A tryptophan in a loop, with a phenylalanine right beside it, was the landmark of this site on the target, a DUF1579 domain-containing protein from Actinomycetes. The binder was a 65-residue minibinder with three helices. All structures here were computed, and every verdict on binding came from a prediction about the interface rather than a measurement.

Target sequence: MRNEAMERLDVLVGSWRTTLSDAWFLEPPDRKVPGSATIEWLGEAFVVLRWTMDGEDGQAASEMVLVLGRSDTRDAYTALYHDERGVCRVFAMTFDGTNWSLSREDPDMFQRFVAEVEPDRITGRWEASEDQGSTWRKDFDLVFEK

Starting binder: MKRRRKFSEEEKEQIRAFIKREANRLAEEMEAAGGSPGASGAGVMALFFAFRDNYDEAYERLLAQ

This is the structural model for those sequences.
Amino acid sequence: MRNEAMERLDVLVGSWRTTLSDAWFLEPPDRKVPGSATIEWLGEAFVVLRWTMDGEDGQAASEMVLVLGRSDTRDAYTALYHDERGVCRVFAMTFDGTNWSLSREDPDMFQRFVAEVEPDRITGRWEASEDQGSTWRKDFDLVFEK
Amino acid sequence: MKRRRKFSEEEKEQIRAFIKREANRLAEEMEAAGGSPGASGAGVMALFFAFRDNYDEAYERLLAQ
């Protein structure tokens, strides 16, 4: 049985097409990179986001995974990030039914995702700060569409 | 093994330029190979996240090229 705070995440569940755009690291400036992601319940306890690979390109970047859960002693969500390198990142997560955020604060860099969630669309962006949160720069926009 | 070190602004700029070259190269290669748009997006994003979080790793790969 899912707790009520986890039940709120059900609006994220689905198969999504993603569009990465307005990235400082891509050329030309209006380049859009399409993608796909799935967000599914893991059993009845956690929500798992996977960026999946379609095709057989051999050495394309592999799957990125986020496992979403909630602290049983705090009113707070946590997202656990993993990728094929075996790297684990812990993000603090907030979600109020519409506004979704992920954040982490490494000594050299703060990173955050900020998004607005609608039934068939999630409109977000990733940002980073190299000065301990005093200023932030957008890395790219990320939109999910069903 | 030592922990991550501080990079000068010049070194950071070199790392950023490297990230830009590799992300664009990967996106173009996947498009040229006729791969699905989904595979291209996942690859670019994973590459960016790998280097955004670990400038030491990006720098080591830059030196190995």

In the starting model, the binder's first helix lay along the target loop running from Trp24 to Glu27. Its second helix crossed a hydrophobic surface that included target Leu20, Trp51, Met53 and Phe140, then ended among charged target residues such as Arg85, Arg89, Glu130 and Asp139. Each design below made one replacement in the binder and was compared with the baseline, meaning the best design up to that point.

Glu31Asp, in the first helix, left predicted affinity about where it was. The glutamate had formed a salt bridge with target Arg31, and the aspartate did too, so this pairing apparently had room for a shorter acid. The starting binder remained the baseline.

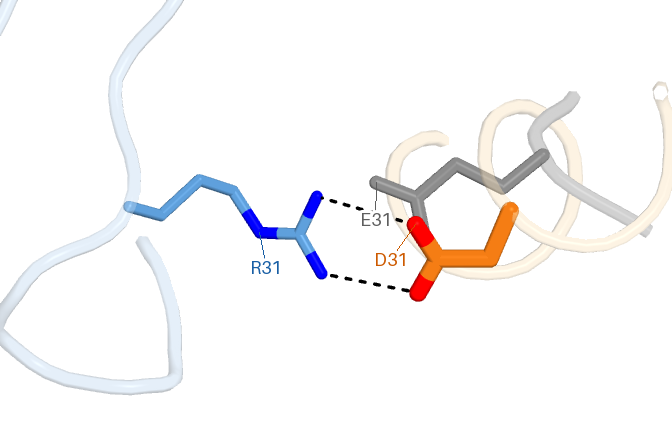
Glu31Asp beside target Arg31, with the old binder laid onto the new pose, the old side chain gray, the new one orange and the target residue blue. These views use one predicted model apiece and draw its polar contacts as dashes; the text goes by what most predictions agree on, which may be fewer bonds.

With Phe51Leu, in the second helix, computed binding went up sharply. Neither side chain kept a lasting contact with the target, although binder Ala42 gained one with target Thr52. The smaller leucine may have let the helices settle differently, but the contacts did not explain so large a gain. This design became the baseline.

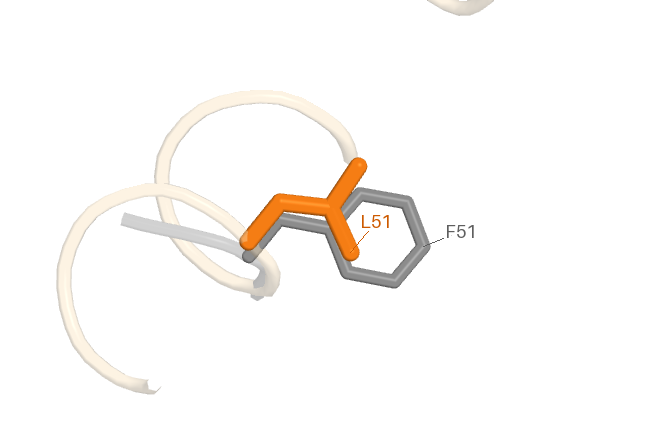
Phe51Leu, with no target residue close enough to be drawn.

Ser40Ile, also in the second helix, gave a higher predicted affinity. The serine had grazed target Val33 and Pro34, whereas the isoleucine grazed target Arg31, and the pose shifted. Binder Arg4 now met target Pro107, and binder Lys12 hydrogen-bonded to the backbone of target Glu130, while binder Ala23 and Asn24 gave up some contact with the target loop at Phe25 and Leu26. The benefit may have come from this repositioning more than from the isoleucine's own light touch. Ile40 was carried forward with Leu51.

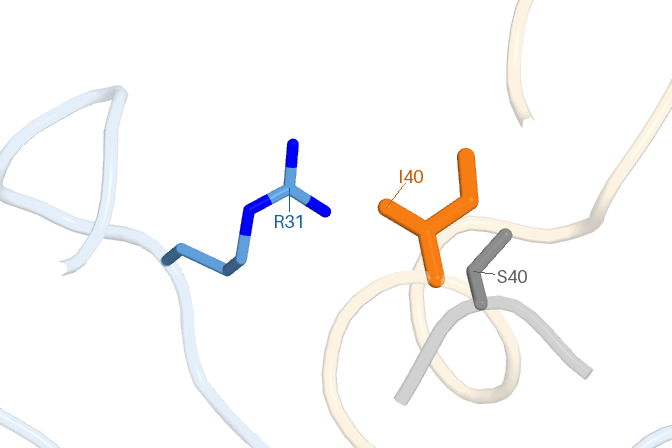
Ser40Ile near target Arg31, with the old binder laid onto the new pose.

Ala23Val, in the first helix, was expected to help. The alanine had only brushed target Phe25, and the valine brushed both Phe25 and Leu26. Next door, binder Asn24 recovered its hydrogen bond to the target's Phe25 backbone. Binder Ala42 also settled against target Met53, though binder Val44 lost contact with target Phe25. A little extra hydrophobic bulk plausibly seated the helix better along the loop. Val23 joined Ile40 and Leu51 in the baseline.

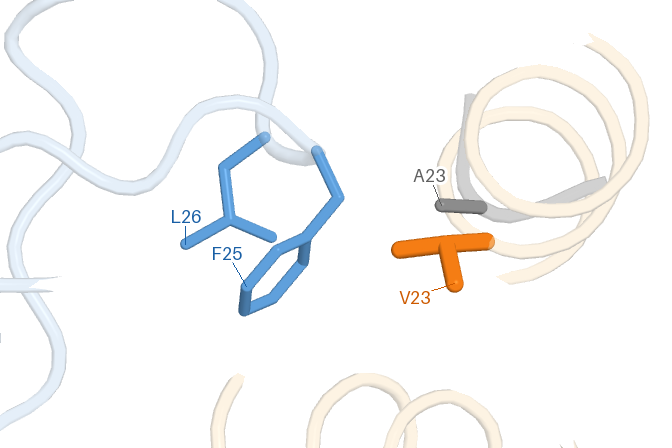
Ala23Val next to target Phe25 and Leu26.

Gly38Ser, near the start of the second helix, made no real difference to computed binding. The glycine had skimmed target Asp54 and Gly55, and the serine added a hydrogen bond to the Asp54 backbone. Such a bond often just substitutes for one with water, which could account for the lack of gain. The baseline kept its glycine.

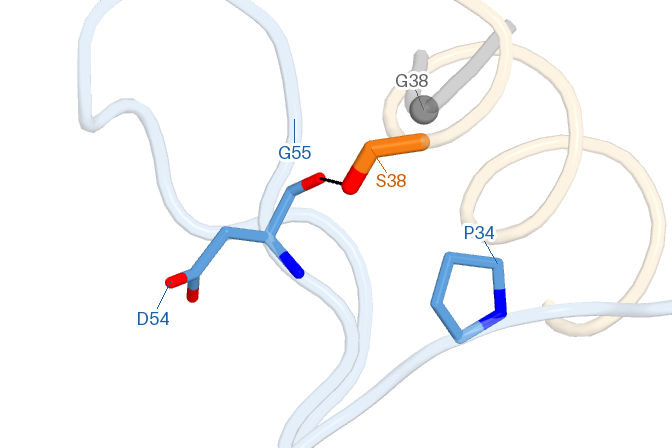
Gly38Ser with target Pro34, Asp54 and Gly55.

The design with Lys12Trp, in the first helix, was expected to be a weaker binder. The lysine had rested against target Glu130 and donated a hydrogen bond to its backbone. The tryptophan kept the contact without the bond, and binder Phe48 lost touch with target Asp139. A flexible, positive donor probably suited this acidic spot better than a bulky neutral ring. The replacement was dropped.

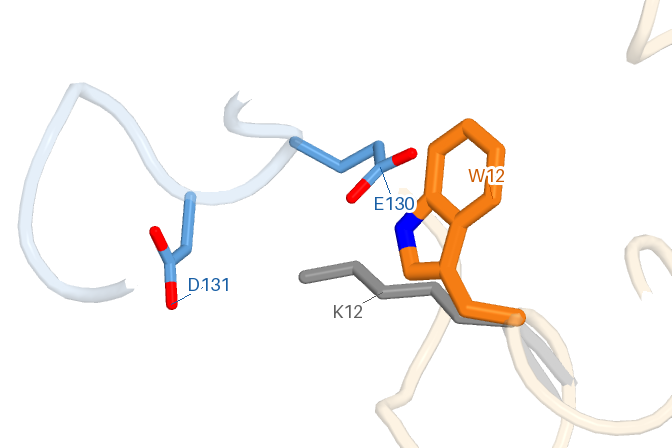
Lys12Trp alongside target Glu130 and Asp131.

Arg52Leu, late in the second helix, was predicted to be severely damaging. The arginine had lain against target Met109 while forming salt bridges with target Glu130 and Asp139. Leucine preserved only the Met109 contact. It also removed a positive charge from the vicinity of target Arg137, but any relief there seemed small beside the loss of the salt bridges. Arg52 stayed.

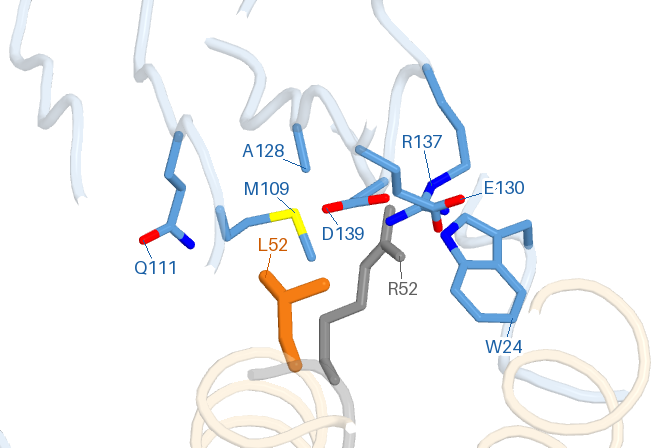
Arg52Leu among target Trp24, Met109, Glu130, Arg137 and Asp139.

Predicted affinity was essentially unchanged by Glu28Asp, in the first helix. Neither acid engaged the target consistently, so shortening the side chain while keeping its charge had little to disturb at the interface. The baseline stood.

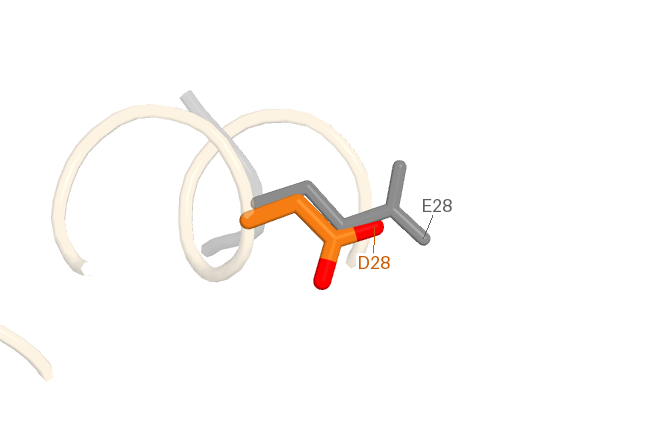
Glu28Asp, with no target residue within drawing distance.

Ala39Gly, early in the second helix, was predicted to be tolerated, without benefit. Both residues made only glancing contact with target Asp54, Gly55 and Glu56. New hydrogen bonds linked binder Arg4 to target Pro107 and binder Ser36 to target Glu56, while binder Ala42 and Phe49 lost contact with target Met53 and Trp51, respectively. These changes may have cancelled out, and the alanine was retained.

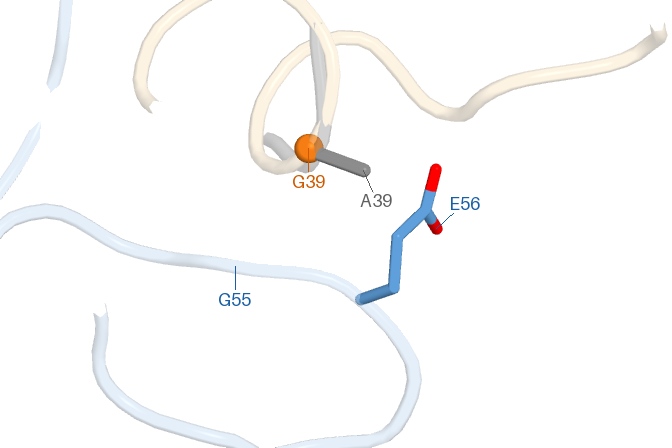
Ala39Gly near target Gly55 and Glu56.

Computed binding held level with Ala50Phe, in the second helix. The alanine had been at the edge of contact with target Arg85, and so was the much larger phenylalanine. An aromatic ring can stack against an arginine, but no such close pairing emerged here. The replacement was not adopted.

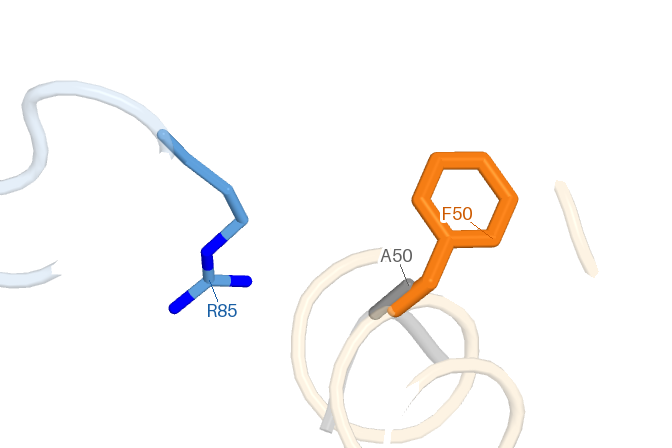
Ala50Phe beside target Arg85.

Arg3Lys, in the binder's N-terminal loop, was expected neither to help nor to hurt. The position had no persistent target partner before or after, and the positive charge was conserved. The baseline was left alone.

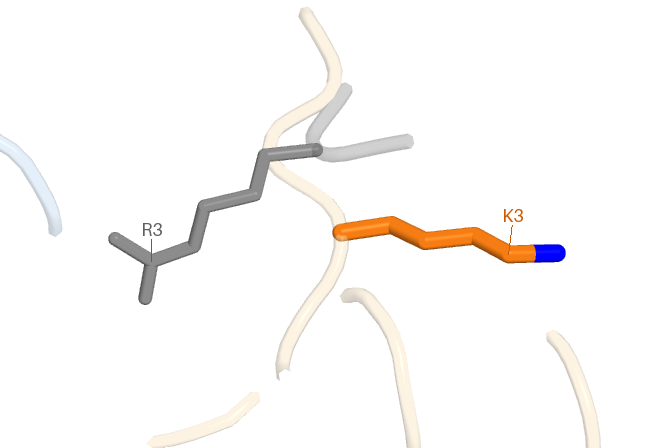
Arg3Lys, with no target residue near enough to appear.

Arg16Pro, in the first helix, sent computed binding steeply down. The arginine had lain against target Trp24 and Arg137 and formed a salt bridge with target Glu130. Proline still touched Trp24 and Arg137, but the bridge was gone, and binder Lys12 lost its hold on Glu130 too. Because proline lacks the backbone NH that a helix relies on, local distortion may have compounded the loss of charge. The arginine was kept.

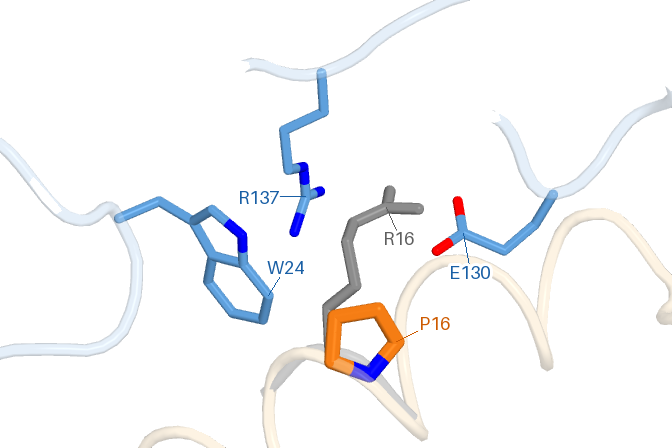
Arg16Pro with target Trp24, Glu130 and Arg137.

For Asp56Pro, in the third helix, predicted affinity was far lower. The aspartate had made no regular contact with the target, and the new binder could not be placed on the target with confidence, so the contacts offered no explanation. One reasonable inference was that proline disturbed the fold supporting the binding helices. This design was set aside.

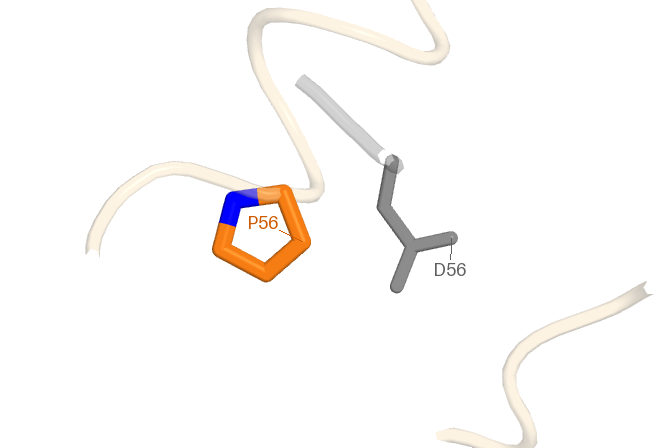
Asp56Pro, with no target residue in drawing range.

Lys12Arg, back in the first helix, was predicted to bind about as well as the baseline. The arginine stayed against target Glu130, exchanging the lysine's hydrogen bond to the backbone for a salt bridge with the side chain. Taken with the tryptophan result, this suggested that a positive residue able to make either polar link would serve. The baseline retained lysine.

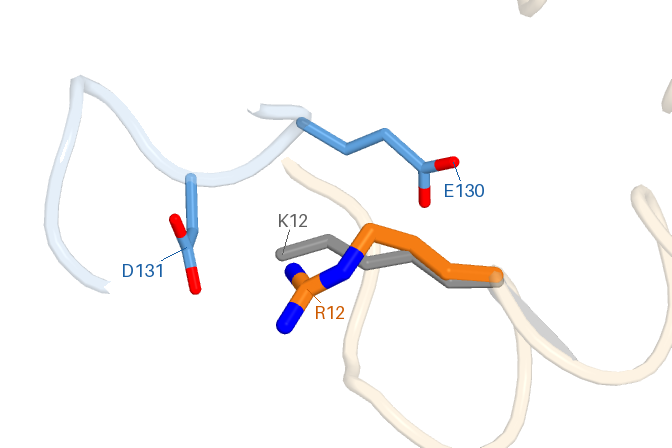
Lys12Arg next to target Glu130 and Asp131.

Ala42Met, in the second helix, had no appreciable effect on predicted affinity. The alanine already sat against target Met53, and the methionine had the same partner, so its added length appeared to buy little. A new contact between binder Tyr55 and target Met109 did not tip the balance, and Ala42 remained.

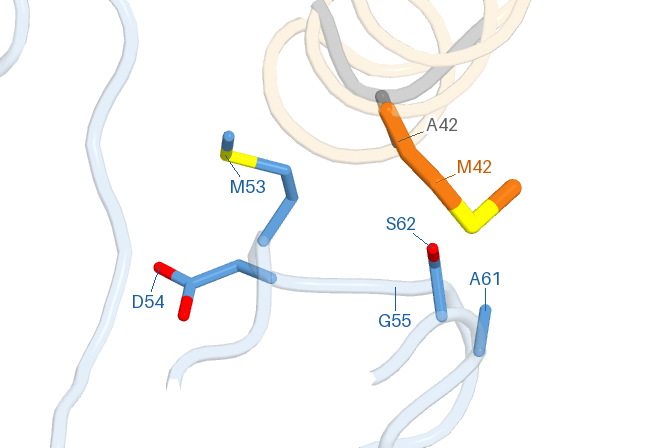
Ala42Met among target Met53, Asp54, Gly55, Ala61 and Ser62.

Asn24Tyr, in the first helix, was expected to hurt badly. The asparagine had hydrogen-bonded to the backbone of target Phe25 and Glu27 while nestling against Leu26 and Glu27. With tyrosine there was no reliable model of the complex from which to read new contacts. Most likely the large ring could not reproduce the close fit of a small amide against the loop. It was not carried forward.

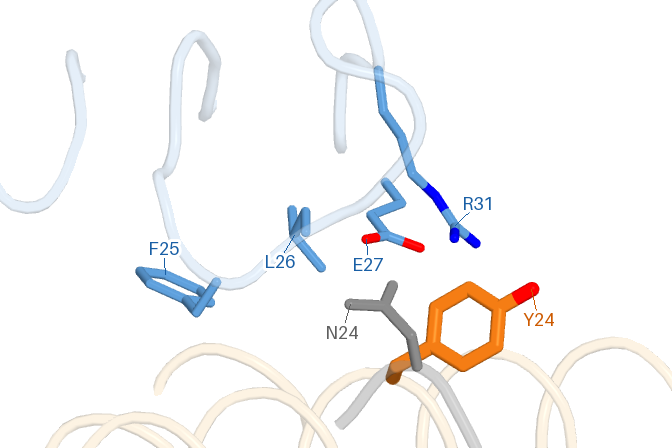
Asn24Tyr with target Phe25, Leu26, Glu27 and Arg31.

With Arg52Gly, in the second helix, computed binding went down. As with leucine, the salt bridges to target Glu130 and Asp139 disappeared, and glycine scarcely reached target Met109. The predicted penalty was nevertheless milder than leucine's, perhaps because binder Tyr55 gained a hydrogen bond to target Arg137. Both designs pointed to the value of the arginine's charge, and it stayed in the baseline.

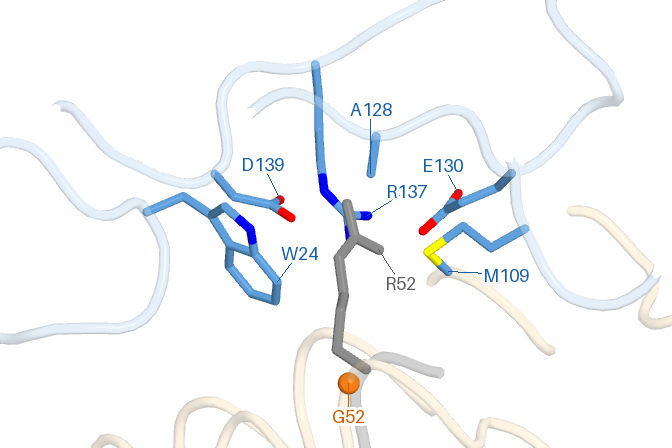
Arg52Gly surrounded by target Trp24, Met109, Ala128, Glu130, Arg137 and Asp139.

Phe48Met, in the second helix, lowered predicted affinity. The phenylalanine had fitted against target Trp24, Phe25 and Asp139, while methionine held only Phe25. Its binder neighbor Phe49 also came away from target Trp51 and Phe140. Hydrophobicity alone seemed insufficient where a broad, rigid ring could span the target's aromatic pair. Phe48 was retained.

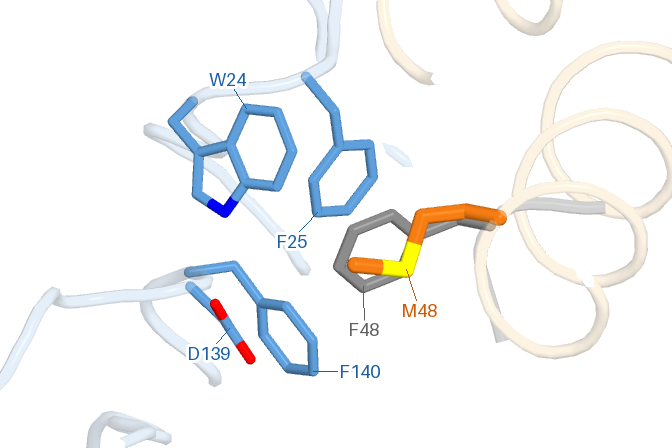
Phe48Met beside target Trp24, Phe25, Asp139 and Phe140.

Asp53Lys, at the end of the second helix, was expected to give a weaker binder. The aspartate had formed salt bridges with target Arg85 and Arg89, despite lying near target Asp108. The lysine made only faint contact with these residues. Pairing with the arginines apparently mattered more than avoiding the nearby acid, and the charge reversal was discarded.

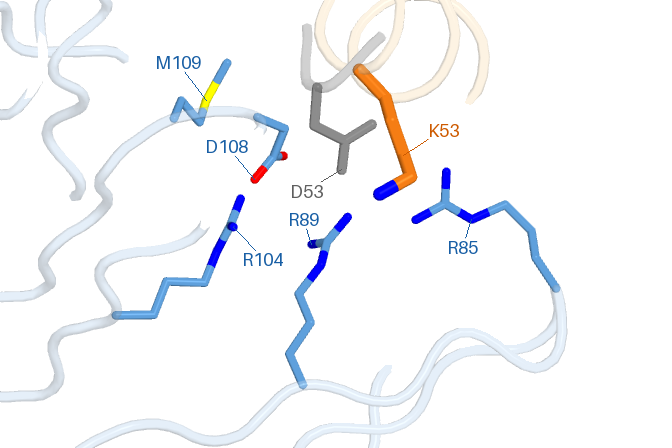
Asp53Lys among target Arg85, Arg89, Arg104, Asp108 and Met109.

The best design overall combined Ala23Val, Ser40Ile and Phe51Leu. Its interface was modelled with confidence, and its predicted affinity was far higher than that of the starting binder.

Final binder: MKRRRKFSEEEKEQIRAFIKREVNRLAEEMEAAGGSPGAIGAGVMALFFALRDNYDEAYERLLAQ

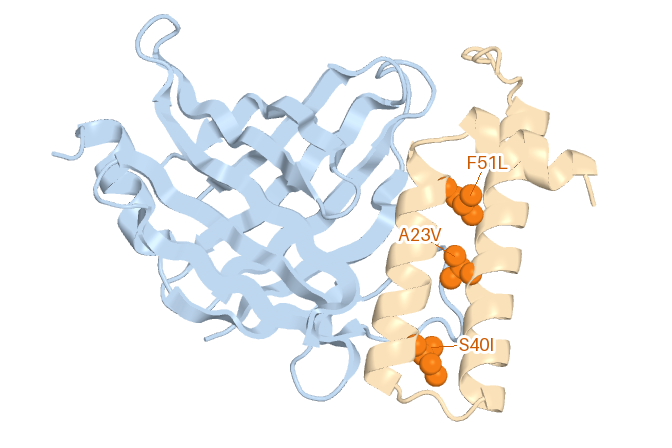
The whole final complex, with the target pale blue, the binder pale orange and the side chains of Val23, Ile40 and Leu51 as orange spheres.

Taken together, the predictions favored a binder that held the target's aromatic loop and matched the charges beside it. At the loop, that meant an aromatic ring at binder position 48 against target Trp24 and Phe25, and a small amide at binder position 24 to bond with the backbone. Binder Val44, Met45 and Phe49 covered the adjoining hydrophobic surface, though no replacement tested them. For the charges, the models preferred arginine at binder position 52 for target Glu130 and Asp139, arginine at 16 and lysine or arginine at 12 for target Glu130, and an acid at 53 for target Arg85 and Arg89.

Around those anchors, the predictions favored aliphatic side chains at binder positions 23, 40 and 51, which themselves touched the target lightly at most. They were largely indifferent to conservative replacements at 3, 28 and 31, to small residues exchanged at 38 and 39, and to extra bulk at 42 and 50. They argued against removing or reversing the anchoring charges, giving up the ring at 48, placing large aromatics at 12 or 24, and putting proline into a helix, even away from the interface.